Changes to a nanobody against a Chamaesiphon phosphopantetheine-containing protein

The target was a phosphopantetheine-containing protein from Chamaesiphon, possibly a single domain of it.

Target sequence: MTGTNDLTVMDTLKAILVGLGIPENTIAQDTLIHAHLGLDSVETVKLSLELKRQLDLDLKLGTRQDLTLAEICQMVVAPSPARSS

Starting nanobody: QVQLVESGGGLVQPGGSLRLSCAASGFTVSSRNLAWFRQAPGKEREGVSWLASSDGRITYVDSVKDRFTISRHNANNTVYLQMNMLKPEDTAIYYCAAATSDRGLYREKHYGYWGQGTQVTVSS

Backbone model:
């Protein structure tokens, strides 16, 4: 049984964000998705899709609620039960 | 009308210090994300330092960390960049910038208001 840890998840999240053009040295655990990163609608959709594809995380980033990158990482490591279809 | 005017640039020896000023009008400096950018000859413009309006978060690019300090002085509506231990690679035109909205801090695309820049030259 292999587990996903916070460091591996954070590295994956950083790589996704760098691919969107965000400078790596501005990405930290307390970086806020909306207030600091300010993603436009296309970037928000791309991030959501990559989170699903690479980390199996269903996260709605279109809400006004802001999240730190650390909070996103915790959602991957200790996810809430997903609803069944 | 939003206006930003930089001053304080000049020629300085390696190891020296300069303090850049950015006088703002048309908005209060506490109300917007603020940043300093620089453009060295033959290079793309890069962010140097950022000050978030929402929580006061201060960030620096790694190459200037511990040498440069961004600050805001509300009474005179001015943003400063104190530059210490200057190196030849710090030679650039330095721009003060203010964000167009409350979302986005780090990328150049978030900044719609710019000064005309002030030249800093570090040479022996």
């Amino acid at each position: 049984m292999t587990g996903t840890n916070d460091l591996t998840v954070m590295d994956t999240l950083k790589a996704i964000l760098v691919g969107l053009g965000i400078p790596e040295n501005t990405i930290a655990q307390d970086t806020l998705i909306h207030a600091h990163l300010g993603l436009d609608s296309v970037e928000t959709v791309k991030l959501s899709l990559e989170l699903k594809r690479q980390l199996d995380l269903d996260l709605k980033l279109g809400t006004r609620q802001d999240l730190t990158l650390a909070e996103i990482c915790q959602m991957v490591v200790a996810p809430s039960p997903a609803r069944s279809s | 009308q939003v206006q930003l005017v930089e001053s304080g640039g000049g020629l300085v020896q390696p190891g020296g210090s300069l303090r850049l000023s950015c006088a703002a009008s048309g908005f209060t400096v506490s109300s917007r994300n603020l940043a300093w950018f620089r453009q060295a000859p033959g290079k793309e413009r890069e962010g140097v330092s950022w000050l978030a309006s929402s929580d006061g978060r201060i960030t620096y690019v790694d190459s200037v960390k511990d040498r440069f300090t961004i600050s805001r002085h509300n009474a005179n509506n001015t943003v400063y960049l104190q530059m210490n231990m200057l190196k030849p690679e710090d030679t650039a035109i330095y721009y003060c910038a203010a964000a167009t909205s409350d979302r986005g801090l780090y990328r150049e695309k978030h900044y719609g208001y710019w000064g005309q820049g002030t030249q800093v030259t570090v040479s022996s």

Numbering is sequential along each chain. The site centred on the target's helical stretch from His34 to Leu37 and the loop after it, flanked by Ile22, Thr26 and Glu43. The nanobody met it mainly through CDR3, with Trp50 and Arg57 contributing from CDR2. All structures and binding outcomes were computed, and none was measured. Each mutant was made from, and compared with, the best design so far, called the template.

Mutant 1. Changing CDR3 arginine 103 to histidine and glycine 104 to alanine made predicted binding much weaker. Arg103 had packed against and hydrogen-bonded to target His34, while Gly104 had bonded backbone to backbone with target Ala35. No reliable pose emerged, so either change could have been responsible.

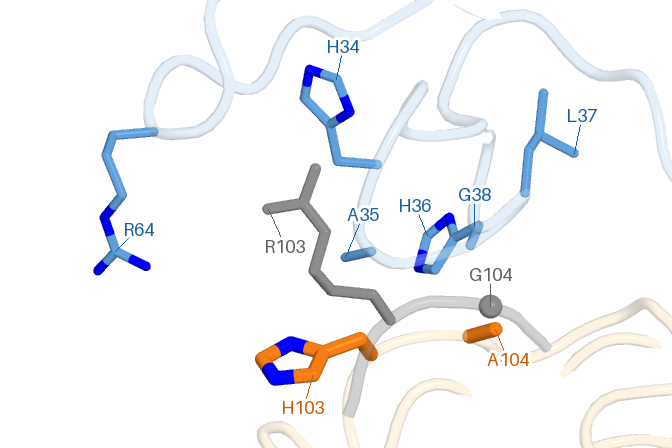
Arginine 103 to histidine and glycine 104 to alanine near target His34 and Ala35, with old side chains gray, new ones orange and target residues blue. Only one of the repeated predictions is pictured each time, with dashes for its possible hydrogen bonds; only those that persist from model to model count as bonds in the text.

Mutant 2. In complex with the target, the variant taking tyrosine 106 to glycine, lysine 109 to arginine and histidine 110 to tyrosine was predicted to lose much affinity. Tyr106 had rested on target Thr26 and His36, Lys109 had paired with target Asp40 and Glu43, and His110 had contacted target Gly38. The mutant could not be placed with confidence; losing the ring at 106 was one plausible cause.

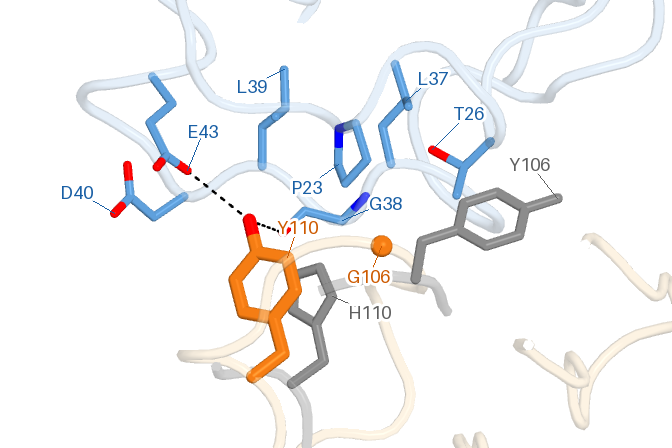
Histidine 110 to tyrosine and tyrosine 106 to glycine, with target Thr26 and Gly38.

Mutant 3. With leucine 105 changed to serine and histidine 110 to phenylalanine, the modelled nanobody was seemingly a stronger binder. Ser105 gave up leucine's packing on target His36, kept the backbone bond to it and added hydrogen bonds to target Ala35. Phe110 still lay against target Gly38, without histidine's hydrogen bond.

Elsewhere, Tyr106 gained packing on target Thr31 and a backbone bond to His36, framework Glu46 bonded to target Asn25, and Arg57 left His36. Closer backbone pairing may explain the gain. This mutant became the template.

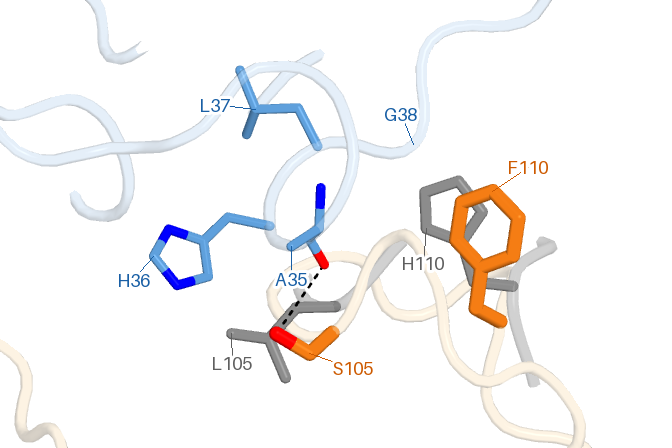
Leucine 105 to serine and histidine 110 to phenylalanine, with target Ala35, His36 and Gly38.

Mutant 4. Changing tyrosine 106 to glycine and lysine 109 to arginine made computed binding far weaker, with no dependable pose. Arginine retained the charge that had paired with target Glu43, but glycine could not replace a ring lying across target Thr26, Thr31 and His36, making it the likelier cause.

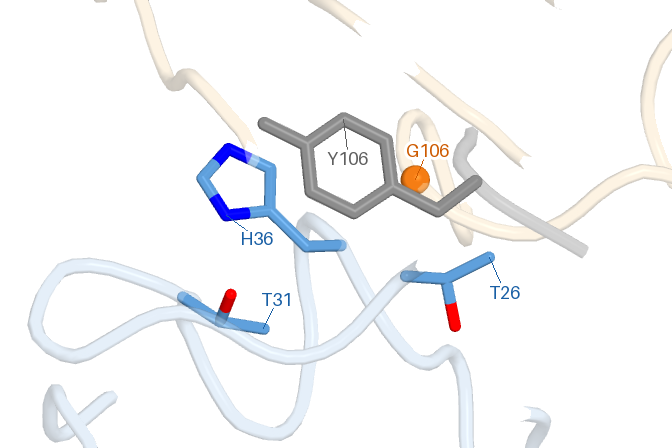
Tyrosine 106 to glycine, with target Thr26, Thr31 and His36.

Mutant 5. Taking both glycine 104 and arginine 107 to phenylalanine was predicted to reduce affinity sharply, and left the pose uncertain. Gly104 had bonded to the backbone of target His34 and Ala35, where a ring might not fit. Arg107 had packed on target Ile22 and Leu37, bonded to the Leu37 backbone and formed a salt bridge with Glu43. Phenylalanine could offer only the packing.

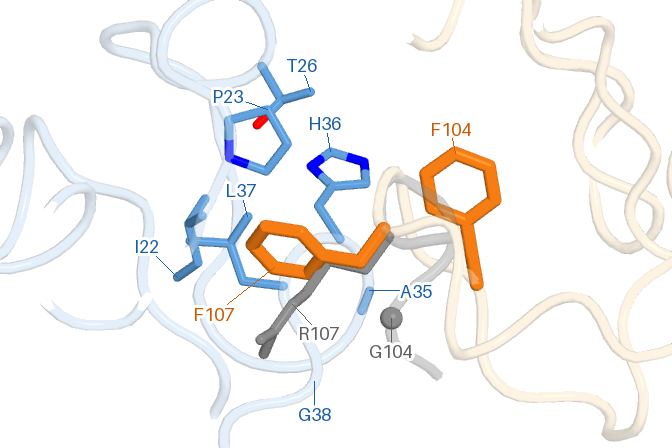
Arginine 107 and glycine 104 to phenylalanine, laid onto the template's pose near target Ile22, Ala35 and Leu37.

Mutant 6. The variant with glycine 104 to isoleucine, tyrosine 106 to proline and phenylalanine 110 to tyrosine was modelled as a far weaker binder, without a convincing pose. Branched isoleucine and proline, which lacks an amide hydrogen, could both have disrupted backbone pairing with target His34 to His36. The effect of the added hydroxyl near target Gly38 could not be separated.

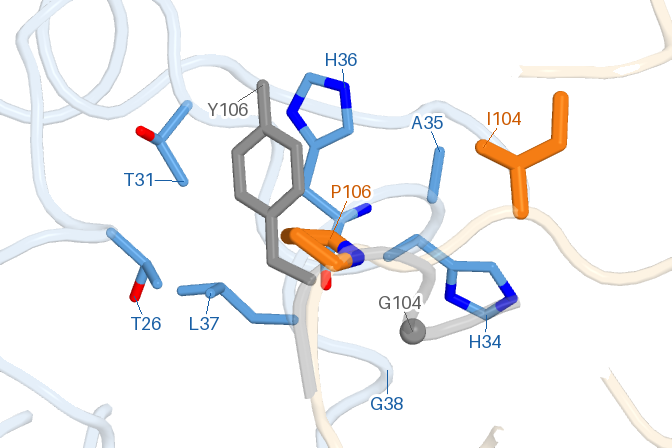
Tyrosine 106 to proline and glycine 104 to isoleucine, laid onto the template's pose beside target Thr26 and His34 to His36.

Mutant 7. Changing serine 105 to glutamine and lysine 109 to asparagine left predicted binding about the same. Gln105 kept the backbone bonds to target Ala35 and His36 and traded serine's extra hydrogen bond for packing on His36. Asn109 lost the salt bridge to target Glu43, suggesting that it was dispensable or that glutamine compensated. The template stayed.

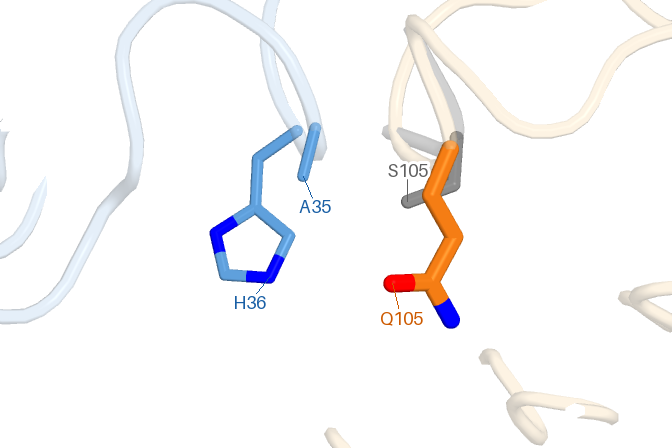
Serine 105 to glutamine, with target Ala35 and His36.

Mutant 8. Glycine 104 to leucine with phenylalanine 110 to asparagine was computed to be strongly affinity-reducing. No trustworthy pose was found. Leucine may have crowded the backbone contact with target His34 and Ala35, and asparagine offered less surface to target Gly38 than the ring had.

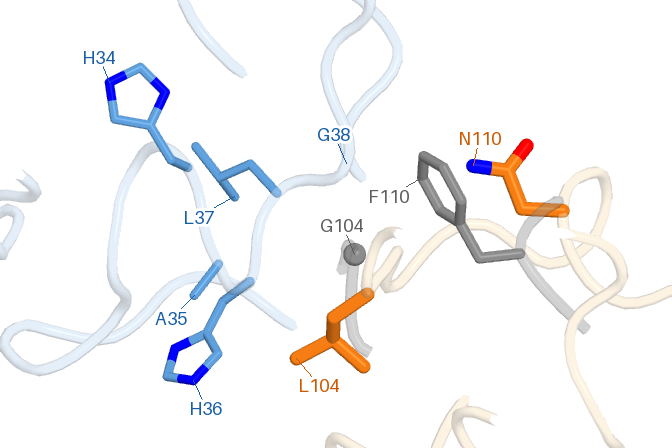
Glycine 104 to leucine and phenylalanine 110 to asparagine, with target His34, Ala35 and Gly38.

Mutant 9. With arginine 103 changed to tyrosine, glycine 104 to alanine and tyrosine 106 to proline, the modelled nanobody seemed a much weaker binder. All of these positions had gripped target His34 to His36. The pose was unresolved, but alanine and proline both restrict the backbone and may have distorted the loop.

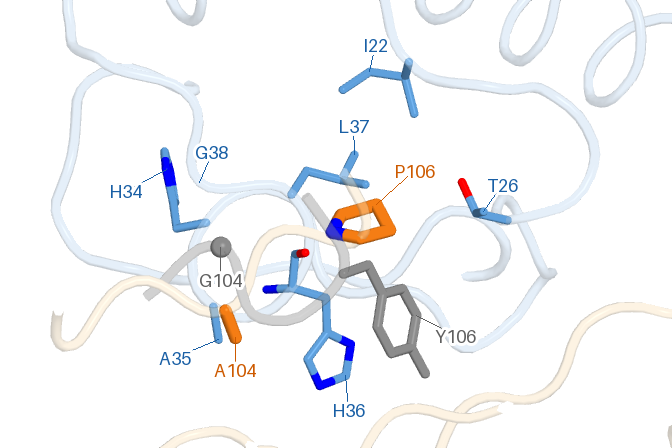
Glycine 104 to alanine and tyrosine 106 to proline, with target Thr26 and His34 to His36.

Mutant 10. Changing glycine 104 to asparagine, tyrosine 106 to phenylalanine and arginine 107 to lysine made predicted binding far weaker. The ring that had met target His36 and the charge that had met Glu43 were retained, yet no firm pose resulted. Suspicion fell on position 104, although the lost hydroxyl or guanidinium group could also have mattered.

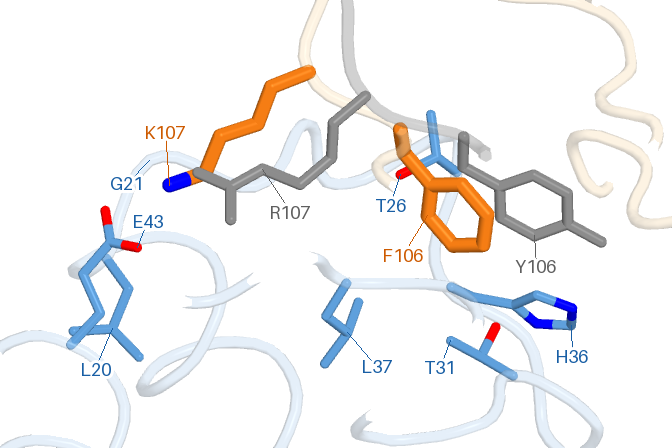
Tyrosine 106 to phenylalanine and arginine 107 to lysine, with target Thr26, His36, Leu37 and Glu43.

Mutant 11. Arginine 103 to tyrosine with glycine 104 to glutamate was expected to cost much affinity, and gave no reliable complex. Besides replacing the arginine that had bonded to target His34, it put a charged side chain where the backbones had met, possibly prising them apart.

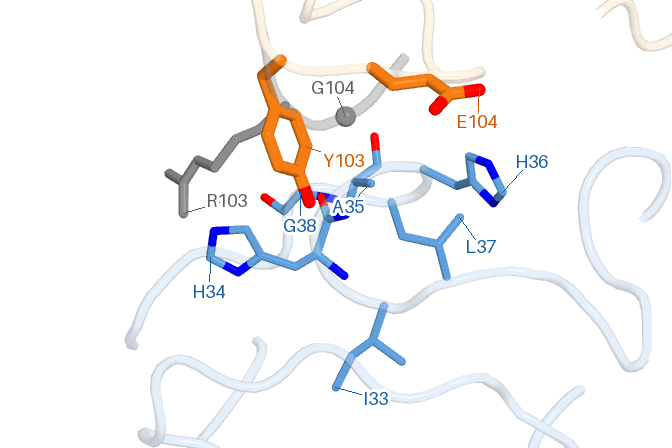
Arginine 103 to tyrosine and glycine 104 to glutamate, laid onto the template's pose near target His34 and Ala35.

Mutant 12. The variant with CDR2 arginine 57 to lysine and glycine 104 to threonine was modelled as a much weaker binder, its placement uncertain. Lysine could in principle have kept the salt bridge to target Asp30, so a branched side chain beside target His34 and Ala35 seemed the likelier problem.

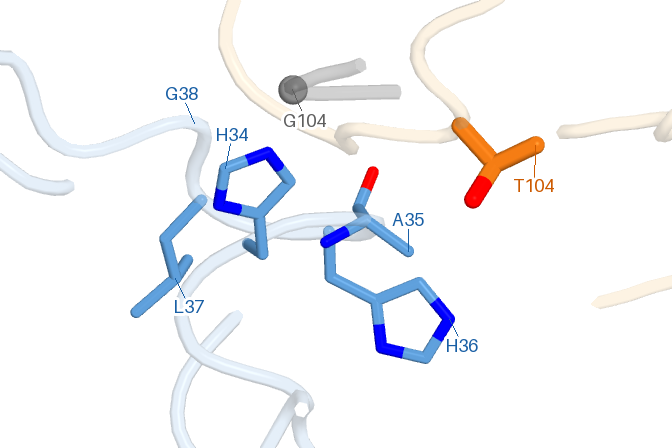
Glycine 104 to threonine, laid onto the template's pose near target His34 and Ala35.

Mutant 13. Changing CDR2 isoleucine 58 to lysine, along with arginine 103 and serine 105 to methionine, made predicted binding stronger. Position 58 had no steady target contact before or after. Met103 packed on target His34 without arginine's hydrogen bond. Met105 lost serine's extra bond, kept the backbone pairing and packed on target His36. Flexible nonpolar side chains may suit these histidine rings, though no change was isolated. This mutant became the template.

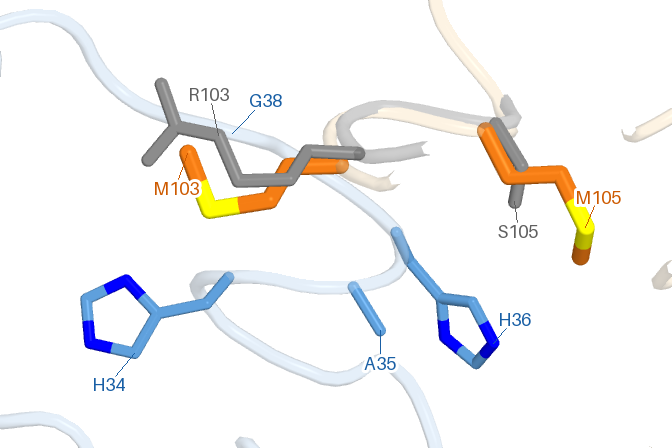
Arginine 103 and serine 105 to methionine, with target His34, Ala35 and His36.

Mutant 14. Alanine 99 to leucine with methionine 103 to arginine was predicted to be roughly affinity-neutral. Neither residue at CDR3 position 99 held a target contact, and Arg103 packed on target Gly38 instead of His34. Methionine therefore seemed inessential at 103. The template was kept.

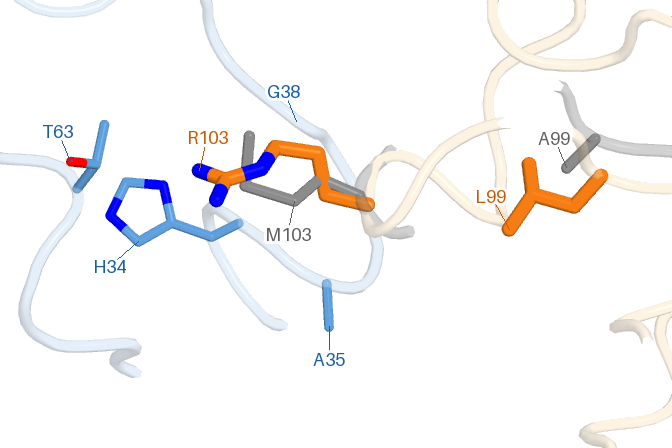
Methionine 103 to arginine and alanine 99 to leucine, with target His34 and Gly38.

Mutant 15. With tryptophan 50 changed to aspartate and tyrosine 106 to valine, the modelled nanobody appeared a far weaker binder and lacked a credible pose. Both rings had packed on target Thr26, and Tyr106 also on Thr31 and His36. The smaller replacements probably left that surface uncovered.

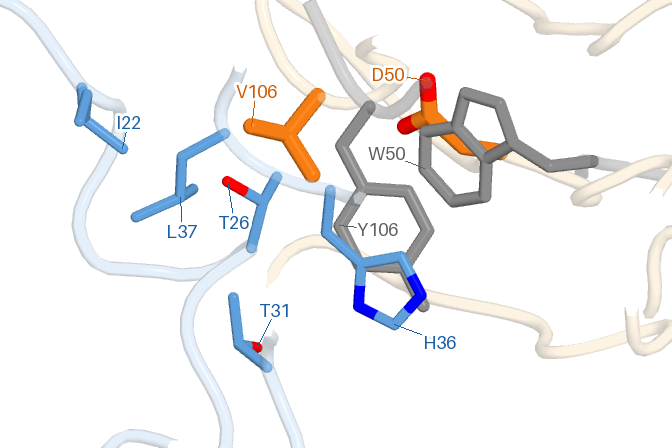
Tyrosine 106 to valine and tryptophan 50 to aspartate, with target Thr26, Thr31 and His36.

Mutant 16. Changing alanine 99 to leucine and methionine 105 to serine made little difference to computed binding. Leu99 again made no steady contact. Ser105 exchanged packing on target His36 for a hydrogen bond to the Ala35 backbone, and Met103 gained packing on target Gly38. The backbone pairing at 105 survived, and may have mattered more than the side chain. The template was unchanged.

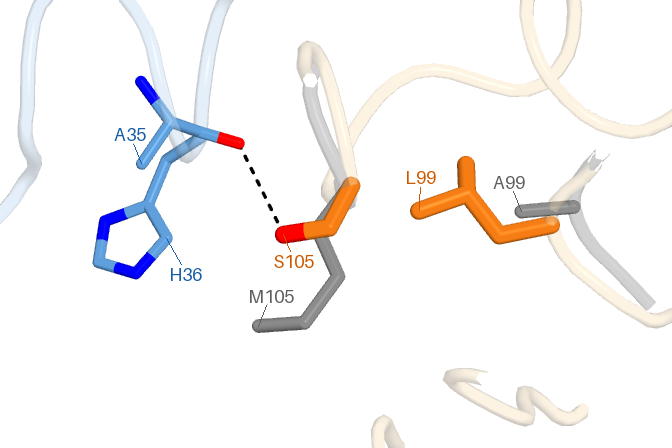
Methionine 105 to serine and alanine 99 to leucine, with target Ala35 and His36.

Mutant 17. Methionine 103 to glutamate with arginine 107 to aspartate was predicted to lower affinity greatly, and no clear pose remained. Glutamate put a charge where methionine had packed on target His34. Aspartate was probably too short to cover target Ile22 and Leu37, and may have repelled Glu43, the arginine's former partner.

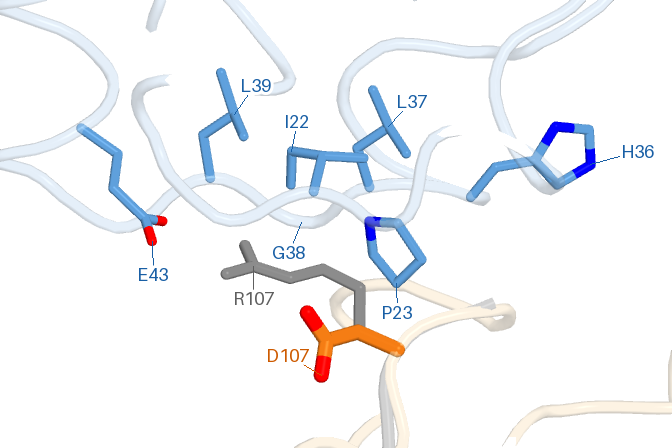
Arginine 107 to aspartate, laid onto the template's pose near target Ile22, Leu37 and Glu43.

Mutant 13 was the best design overall, with stronger predicted binding than the start and a moderately confident interface. It carried isoleucine 58 to lysine, arginine 103 to methionine, leucine 105 to methionine and histidine 110 to phenylalanine.

Final sequence: QVQLVESGGGLVQPGGSLRLSCAASGFTVSSRNLAWFRQAPGKEREGVSWLASSDGRKTYVDSVKDRFTISRHNANNTVYLQMNMLKPEDTAIYYCAAATSDMGMYREKFYGYWGQGTQVTVSS

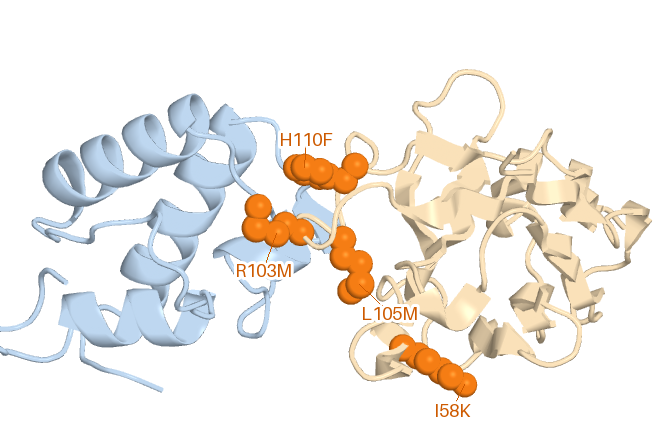
The final complex, with the target pale blue, the nanobody pale orange and side chains that differ from the start as orange spheres.

The predictions favored a CDR3 whose positions 104 to 106 paired with the backbone of target His34 to His36. Around that pairing they favored glycine at 104, tyrosine at 106 across target Thr26, Thr31 and His36, and arginine at 107 to cover Ile22 and Leu37 and reach Glu43. Every mutant altering one of these residues fared far worse, although each also carried another change.

There was more freedom at 103, where methionine or arginine served, and at 105, which accepted methionine, serine or glutamine. Trp50 on target Thr26, framework Val61 on Asn25, Phe110 on Gly38 and Lys109 beside Asp40 and Glu43 completed the interface, though the lysine appeared replaceable. The predictions argued for avoiding any side chain at 104, small residues or proline at 106, and loss of the long, positively charged side chain at 107.